# Interface edits in a minibinder against a MOSC domain-containing protein

The target was a MOSC domain-containing protein from Roseobacteraceae, and the sequence used may represent one domain of it. The site consisted mostly of loops, with adjoining helix and strand residues, and presented several arginines alongside exposed hydrophobic side chains.

Target sequence: MNNGKLLYIHTAVRTGRPMVSHESAIAVADAGLEGDRYLKGDGRFSRSPGSRDVTLFENEVLEALKKEHGLELQPNEHRRNLTTEGVALAQLVGKTFTVGAVTLEGLRPCNTCRFLNVASRKQVSVPLADRAGLICRVVKGGTINVSDPIKQR

Starting binder sequence: NEEVFEELQVMFESDDKFDFLNMAFEVDDFIEYLEDEGDEKTVKQLKEIQKVFEKYWKKVYKAKPSEVKKILKKAKKEMKKVMKKNGLDKYLPN

Predicted complex (target, then binder):
């Protein structure tokens, strides 16, 4: 029933560094994507493992920003890890779903905080209100690939 | 880089636990970014704020709905003290 598809994979080694595009990535349960800034796992901020492992963003929102506000925001500029097509991410809060062989749990919406304006060098926080992405936990790890199907169970 | 201190007002004005939880990560993100930019003063201030988040984050994360407001009230009270001590009074709600 769900016709979702993974369009882009991006990671950054540190917050503020450029997001790097990938054709595939390894997701680690309760940790995040290998090579990504969320996966550090060193405990320095005393956060629970799995409380922000990977972030998703709807490609349709990028299209809407251009149409509604004349803002051209590229997939690497929204700074979320996984850009999706055909998935209503807000409906996945509290749900488990798959991206290829990987199982994710939707935890909560991403904030449209002013940090994104700084990191993107664009005024996007207000246009993105309530549609800035989904924060997820990795329930079952594995390899994800661009074009992988996204399915709710 | 006063933008991060302005964002804390959202947390102070909210009883939603997710606003608190997400703000903690935003502070973490700002610290990492500003360390790379060399803004040592702001990083020092944010690390004091981060200590309060470290103290309360798990309690808020695990809190039942009936407990959230009480725990947030304690966290906000301690956060106000830390912000005053670090010269950030103008960003506190009135």
């Amino acid at each position: 029933m769900n016709n979702g598809k993974l369009l882009y994979i991006h990671t950054a080694v540190r917050t503020g560094r450029p997001m790097v595009s990938h054709e595939s990535a390894i997701a680690v349960a309760d940790a995040g994507l290998e090579g990504d800034r969320y996966l550090k796992g060193d405990g320095r901020f005393s956060r629970s493992p799995g409380s922000r492992d990977v972030t998703l963003f709807e490609n349709e929102v990028l299209e809407a920003l251009k149409k509604e506000h004349g803002l051209e925001l590229q997939p690497n500029e929204h700074r979320r890890n996984l850009t999706t097509e055909g998935v209503a991410l807000a409906q996945l809060v509290g749900k488990t779903f798959t991206v290829g062989a990987v199982t994710l749990e939707g935890l909560r919406p991403c904030n449209t905080c002013r940090f994104l304006n700084v990191a993107s060098r664009k005024q996007v926080s207000v246009p993105l209100a309530d549609r800035a992405g989904l924060i997820c936990r990795v329930v079952k790890g594995g390899t994800i690939n661009v074009s992988d199907p996204i399915k709710q169970r | 880089n006063e933008e991060v201190f302005e964002e804390l007002q959202v947390m102070f004005e909210s009883d939603d636990k997710f606003d608190f939880l997400n703000m903690a990560f935003e502070v973490d993100d700002f610290i990492e970014y500003l360390e790379d930019e060399g803004d040592e003063k702001t990083v020092k201030q944010l690390k004091e704020i981060q200590k309060v988040f470290e103290k309360y984050w798990k309690k808020v994360y695990k809190a039942k709905p009936s407990e959230v407001k009480k725990i947030l009230k304690k966290a906000k009270k301690e956060m106000k003290k830390v912000m005053k001590k670090n010269g950030l009074d103008k960003y506190l709600p009135n």

The 94-residue binder lay against the site mainly through helix 2, flanked by contacts from helices 1 and 3. All structures and changes in binding were computed, and none was confirmed by measurement. Each variant was made from, and compared with, the best design up to that point, called the baseline.

## Glu32→Tyr

Binder Glu32, on helix 2, formed salt bridges with target Arg14 and Lys40 and hydrogen-bonded to the side chain and backbone of target Thr15. For this binder, Glu32→Tyr was predicted to hinder binding greatly. The variant could not be placed reliably on the target. Tyrosine removed the negative charge and added a bulky ring, probably a poor match for this polar, basic patch.

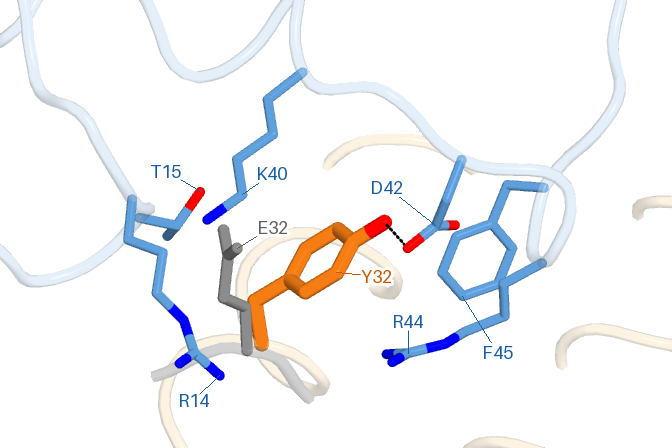
Glu32→Tyr is shown with the old side chain in gray, the new one in orange, and target residues including Arg14, Thr15 and Lys40 in blue. These views use one predicted model apiece and draw its polar contacts as dashes; the text counts only contacts that most of the models share.

## Phe18→Ala + Asn22→Trp

On helix 2, binder Phe18 rested against target Arg108, while binder Asn22 hydrogen-bonded to target Arg108, Asn111 and the Pro109 backbone. With both edits in place, the target was predicted to be engaged far worse than by the baseline. No dependable binding geometry emerged. Lost packing, lost hydrogen bonds or crowding by tryptophan could each have contributed.

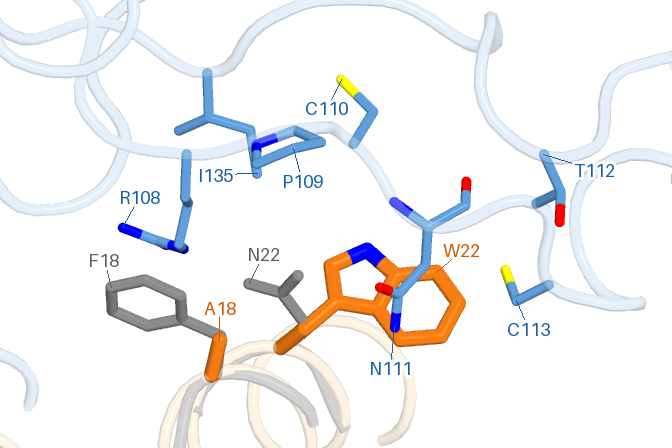
Phe18→Ala + Asn22→Trp is overlaid on the earlier design's pose, near target Arg108, Pro109 and Asn111.

## Glu32→Asp + Lys58→Asp

This variant shortened binder Glu32, the partner of target Arg14, Thr15 and Lys40, and reversed the charge of binder Lys58, which grazed target Ser46 and Ser48 from helix 3. The prediction marked it as a much worse binder. Its placement was uncertain, and the loss could not be assigned to either edit.

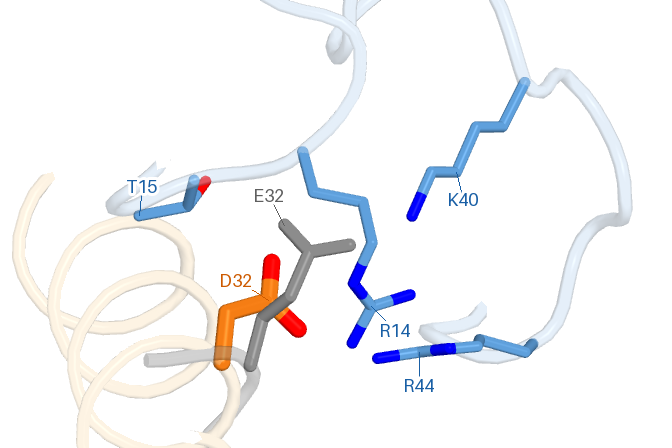
Glu32→Asp is overlaid on the earlier design's pose, beside target Arg14, Thr15, Lys40 and Arg44.

## Asp36→Glu

Binder Asp36, on helix 2, formed a salt bridge with target Arg14. In the modelled complex, lengthening it to glutamate was an affinity-neutral change, and the edit was not kept. Glu36 paired with both target Arg14 and Arg17, and binder Phe18 gained contact with target Pro109. The extra ion pair may have been offset by the cost of desolvating and ordering flexible side chains.

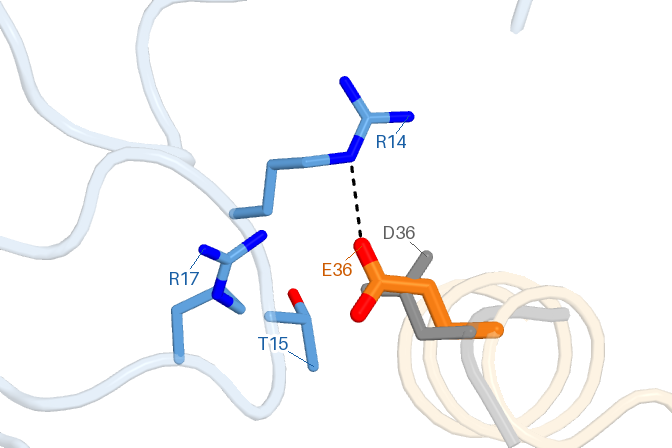
Asp36→Glu is shown with target Arg14, Thr15 and Arg17.

## Asp36→Trp

The same binder aspartate, paired with target Arg14, was replaced by a large aromatic residue. Against the baseline, Asp36→Trp was predicted to leave a far poorer binder. No reliable arrangement of the complex was found. Since glutamate had been tolerated, lost charge or excess bulk was the likely cause.

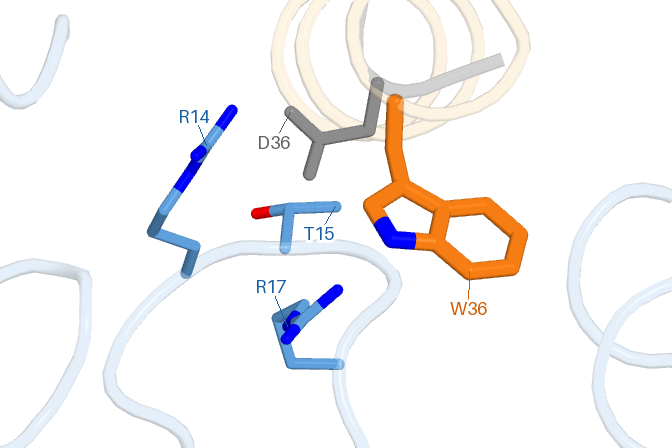
Asp36→Trp appears beside target Arg14, Thr15 and Arg17.

## Lys58→Met

Binder Lys58, in marginal contact with target Ser46 and Ser48, was exchanged for an uncharged side chain of similar length. The variant was predicted to bind much more loosely than the baseline. Its position on the target was unresolved, and the lysine's faint contacts did not explain so large an effect.

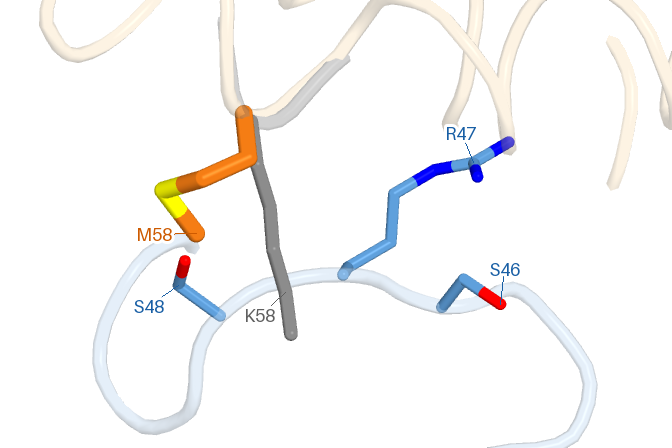
Lys58→Met is overlaid on the earlier design's pose, near target Ser46, Arg47 and Ser48.

## Gln50→Met

Binder Gln50, on helix 3, lay against target Phe45. Replacing it with methionine was predicted to hinder binding. The variant gave no trustworthy pose. Methionine often suits an aromatic neighbour, so the original contact offered no clear explanation.

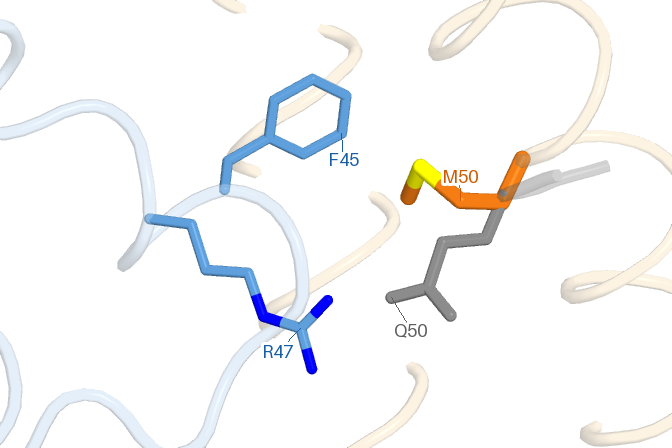
Gln50→Met is shown with target Phe45 and Arg47.

## Glu32→Ser

Binder Glu32, which reached target Arg14, Thr15 and Lys40, was changed to a small polar residue. With serine in place, predicted engagement of the target was worse than for the baseline, which remained the starting design. New contacts could not be assigned. Serine can form hydrogen bonds, but it probably lacked the reach and charge to replace glutamate.

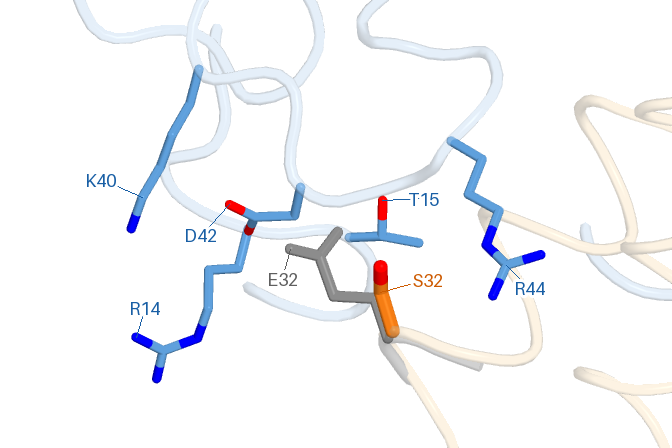
Glu32→Ser appears among target residues including Arg14, Thr15 and Lys40.

## Phe30→Trp

Binder Phe30, on helix 2, packed against target Phe115. Phe30→Trp gave a better predicted binder and became the baseline. Trp30 kept the contact with target Phe115 and also reached target Val118. The larger ring probably covered more of this hydrophobic helical surface.

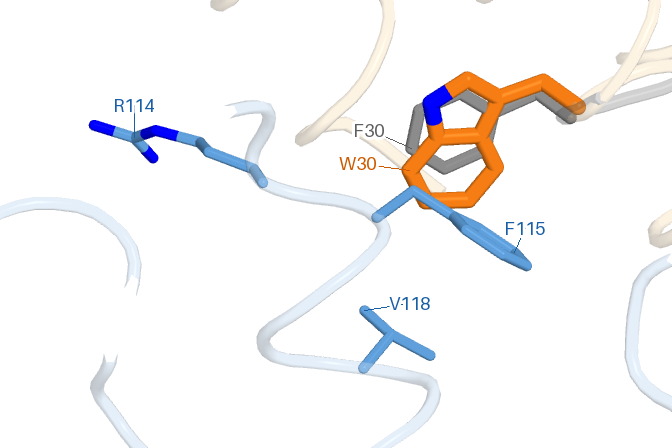
Phe30→Trp is shown with target Arg114, Phe115 and Val118.

## Ala24→Arg

In the Trp30 baseline, binder Ala24 on helix 2 only brushed target Arg47. Ala24→Arg was computed to be a strongly affinity-reducing change. Arg24 hydrogen-bonded to target Ser48 but placed its positive charge near target Arg47. Binder Phe25 and Trp57 lost their packing against that target arginine, and binder Tyr33 lost contact with target Gly16. Charge repulsion probably disturbed the surrounding interface.

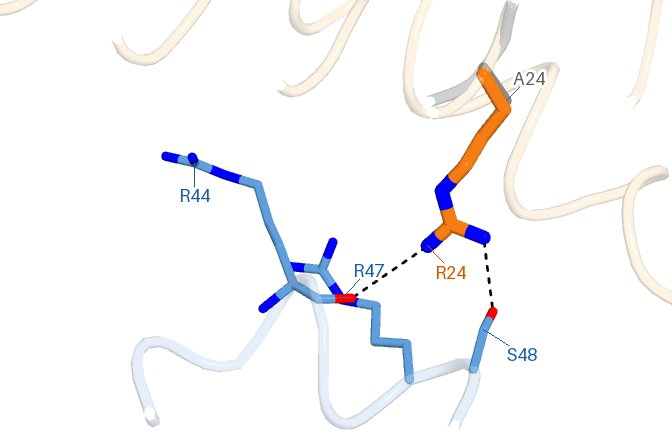
Ala24→Arg appears beside target Arg44, Arg47 and Ser48.

## Gln50→Arg

Binder Gln50 had no persistent target contact in this baseline. Gln50→Arg was predicted to leave a poorer binder. Arg50 lay against target Arg44 and Phe45, bringing two positive charges together. Binder Ala24, Phe25 and Asp28 gained contact with target Phe45, while target Arg47 lost its salt bridge to binder Asp28 and its packing with binder Phe25 and Trp57. The repulsion and rearrangement apparently outweighed the added packing.

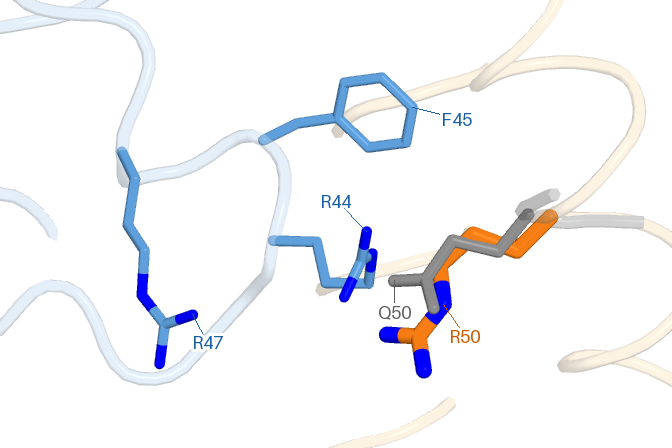
Gln50→Arg is shown with target Arg44, Phe45 and Arg47.

## Phe18→Leu

Binder Phe18 contacted both target Arg108 and Pro109 in the baseline. With leucine there, the binder was predicted to hold the target more loosely. Leu18 retained only the Arg108 contact, although binder Glu35 gained a salt bridge with target Arg14. A flat aromatic ring probably spanned this strand better than a smaller, branched side chain.

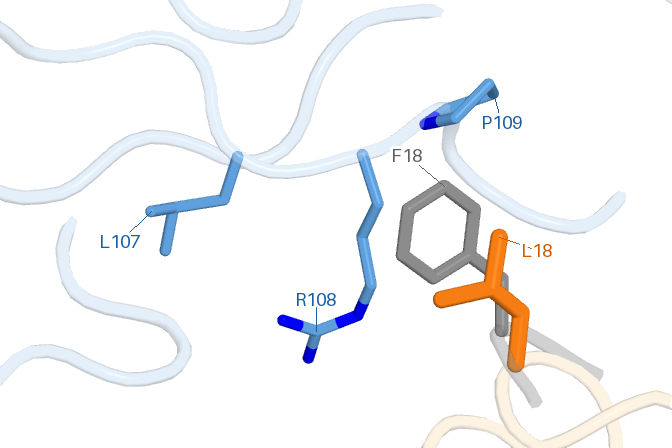
Phe18→Leu appears beside target Leu107, Arg108 and Pro109.

## Glu32→Asp

Binder Glu32, still engaging target Arg14, Thr15 and Lys40, was shortened without an accompanying edit. For this binder, the change was predicted to hinder binding. Asp32 kept packing and a hydrogen bond with target Thr15 but lost both salt bridges and the backbone hydrogen bond. Binder Tyr33 also lost contact with target Gly16. Because charge was conserved, shorter reach was the likely cause.

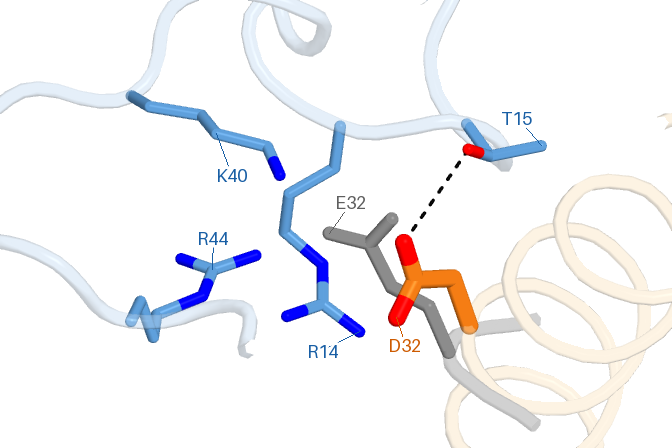
Glu32→Asp is shown with target Arg14, Thr15, Lys40 and Arg44.

## Met23→Val + Phe25→Glu

On helix 2, binder Met23 made glancing contact with target Asn111, and binder Phe25 lay against target Arg47, Ser51 and Arg52. With both edits in place, the target was predicted to be engaged better than by the baseline, and both were carried forward alongside Trp30.

Glu25 formed salt bridges with target Arg52 and Arg108, and it also held Arg52 through packing and backbone hydrogen bonds. Val23 made no lasting target contact. Elsewhere, binder Leu21 gained packing with target Arg108, as did binder Asp29 with target Phe115. Binder Trp57 gained a hydrogen bond to the target Pro49 backbone, while binder Glu26 lost its packing with target Asn111. A carboxylate between two arginines was a plausible source of the gain, but neither edit was tested alone.

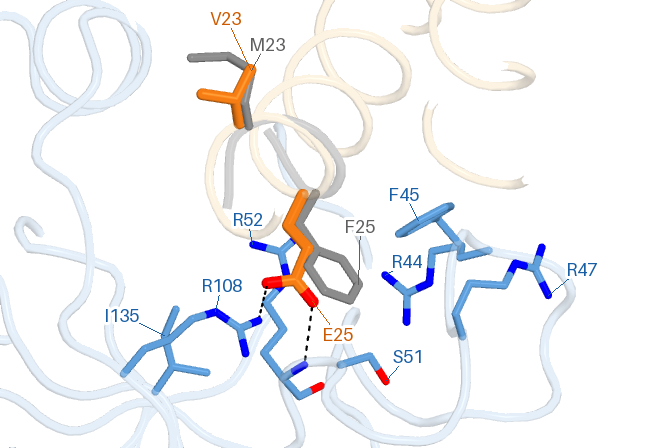
Met23→Val + Phe25→Glu is shown with target residues including Arg47, Ser51, Arg52 and Arg108.

## Glu26→Ala + Glu32→Asp

In the new baseline, binder Glu26 touched target Cys113, and binder Glu32 packed and hydrogen-bonded with target Thr15 without its earlier salt bridges. The two edits together were predicted to be about neutral and were not kept. Ala26 still touched Cys113, while Asp32 rested on Thr15 and hydrogen-bonded through its own backbone to target Arg14. Shortening Glu32 may have cost less with its salt bridges already absent, or Ala26 may have compensated.

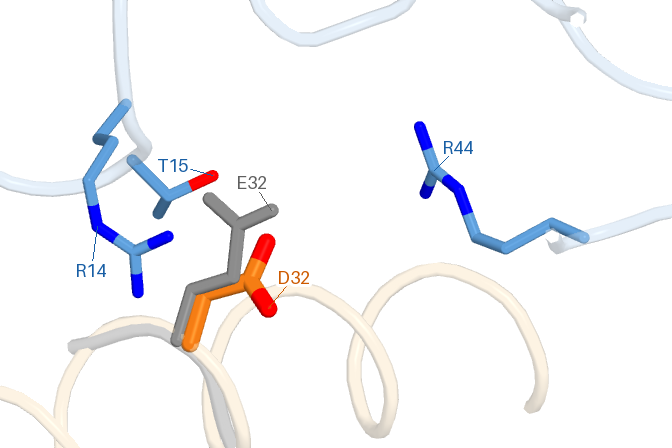
Glu32→Asp appears beside target Arg14, Thr15 and Arg44.

## Asn22→Ile + Glu25→Asp

Binder Asn22 hydrogen-bonded to target Arg108, Pro109 and Asn111, and binder Glu25 bridged target Arg52 and Arg108. In the modelled complex, this pair of edits sharply reduced affinity. The variant could not be positioned with confidence. Isoleucine's side chain cannot form hydrogen bonds, and aspartate may have been too short to join both arginines, but these effects were not separated.

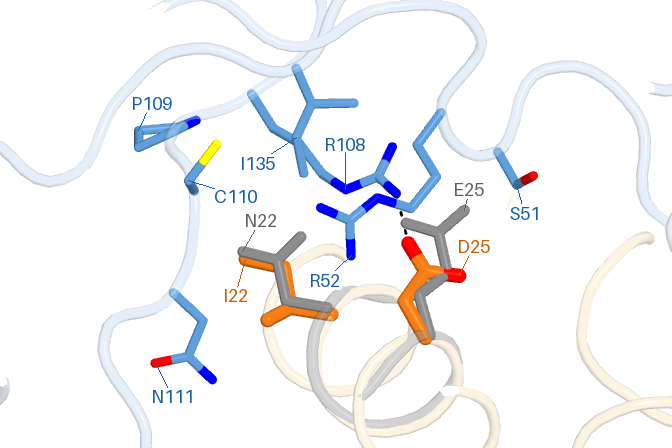
Asn22→Ile + Glu25→Asp is overlaid on the earlier design's pose, near target Arg52, Arg108, Pro109 and Asn111.

## Leu21→Trp + Asp28→Met

On helix 2, binder Leu21 lay against target Arg108, and binder Asp28 against target Phe45. Against the baseline, the two edits were predicted to leave a poorer binder. Both new side chains kept the same partners, but binder Trp57 lost packing with target Arg47, as did binder Lys62 with target Pro49. Added bulk may have displaced helix 3, and removing an acid near this basic surface may also have mattered.

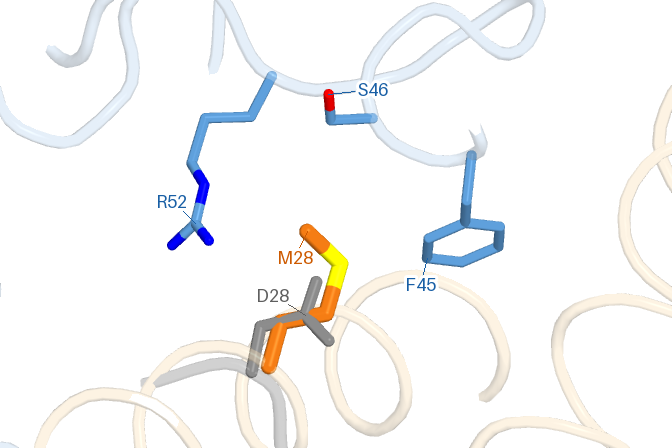
Asp28→Met is shown with target Phe45, Ser46 and Arg52.

## Met23→Val + Phe25→Glu + Phe30→Trp

The best design overall carried these three edits. It was predicted to bind far better than the starting design, and its interface was modelled with confidence.

Final binder sequence: NEEVFEELQVMFESDDKFDFLNVAEEVDDWIEYLEDEGDEKTVKQLKEIQKVFEKYWKKVYKAKPSEVKKILKKAKKEMKKVMKKNGLDKYLPN

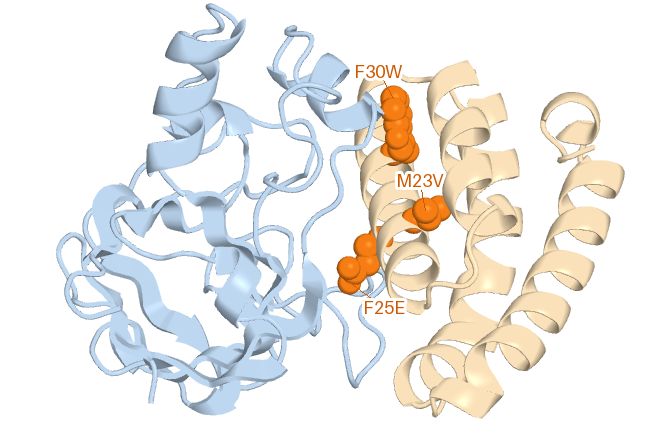
The whole final complex is shown with the target in pale blue, the binder in pale orange, and the side chains that differ from the start as orange spheres.

## What the target wants from a binder

The predictions favored an acidic helix 2 facing the target's arginines. Binder Glu25, introduced together with Val23, joined target Arg52 and Arg108, and binder Asp29 also paired with Arg52. Binder Glu35 and Asp36 met target Arg14, with either acid tolerated at position 36. Glutamate was preferred at binder position 32, beside target Thr15, where aspartate was tolerated only in a later baseline and together with Ala26.

Around these charges, the predictions favored aromatic side chains: binder Trp30 against target Phe115, and binder Phe18 across target Arg108 and Pro109. Binder Tyr33 added packing on target Phe115 and Val118, while binder Trp57 and Tyr61 covered the target loop from Arg47 to Ser51. The amide of binder Asn22 supplied a hydrogen-bond network, although it was only ever edited in combination.

The predictions disfavored arginine at binder positions 24 and 50, close to target arginines, as well as tyrosine or serine at 32, tryptophan at 36 and leucine at 18. Methionine at binder position 50 or 58 was also disfavored, for reasons the contacts did not reveal.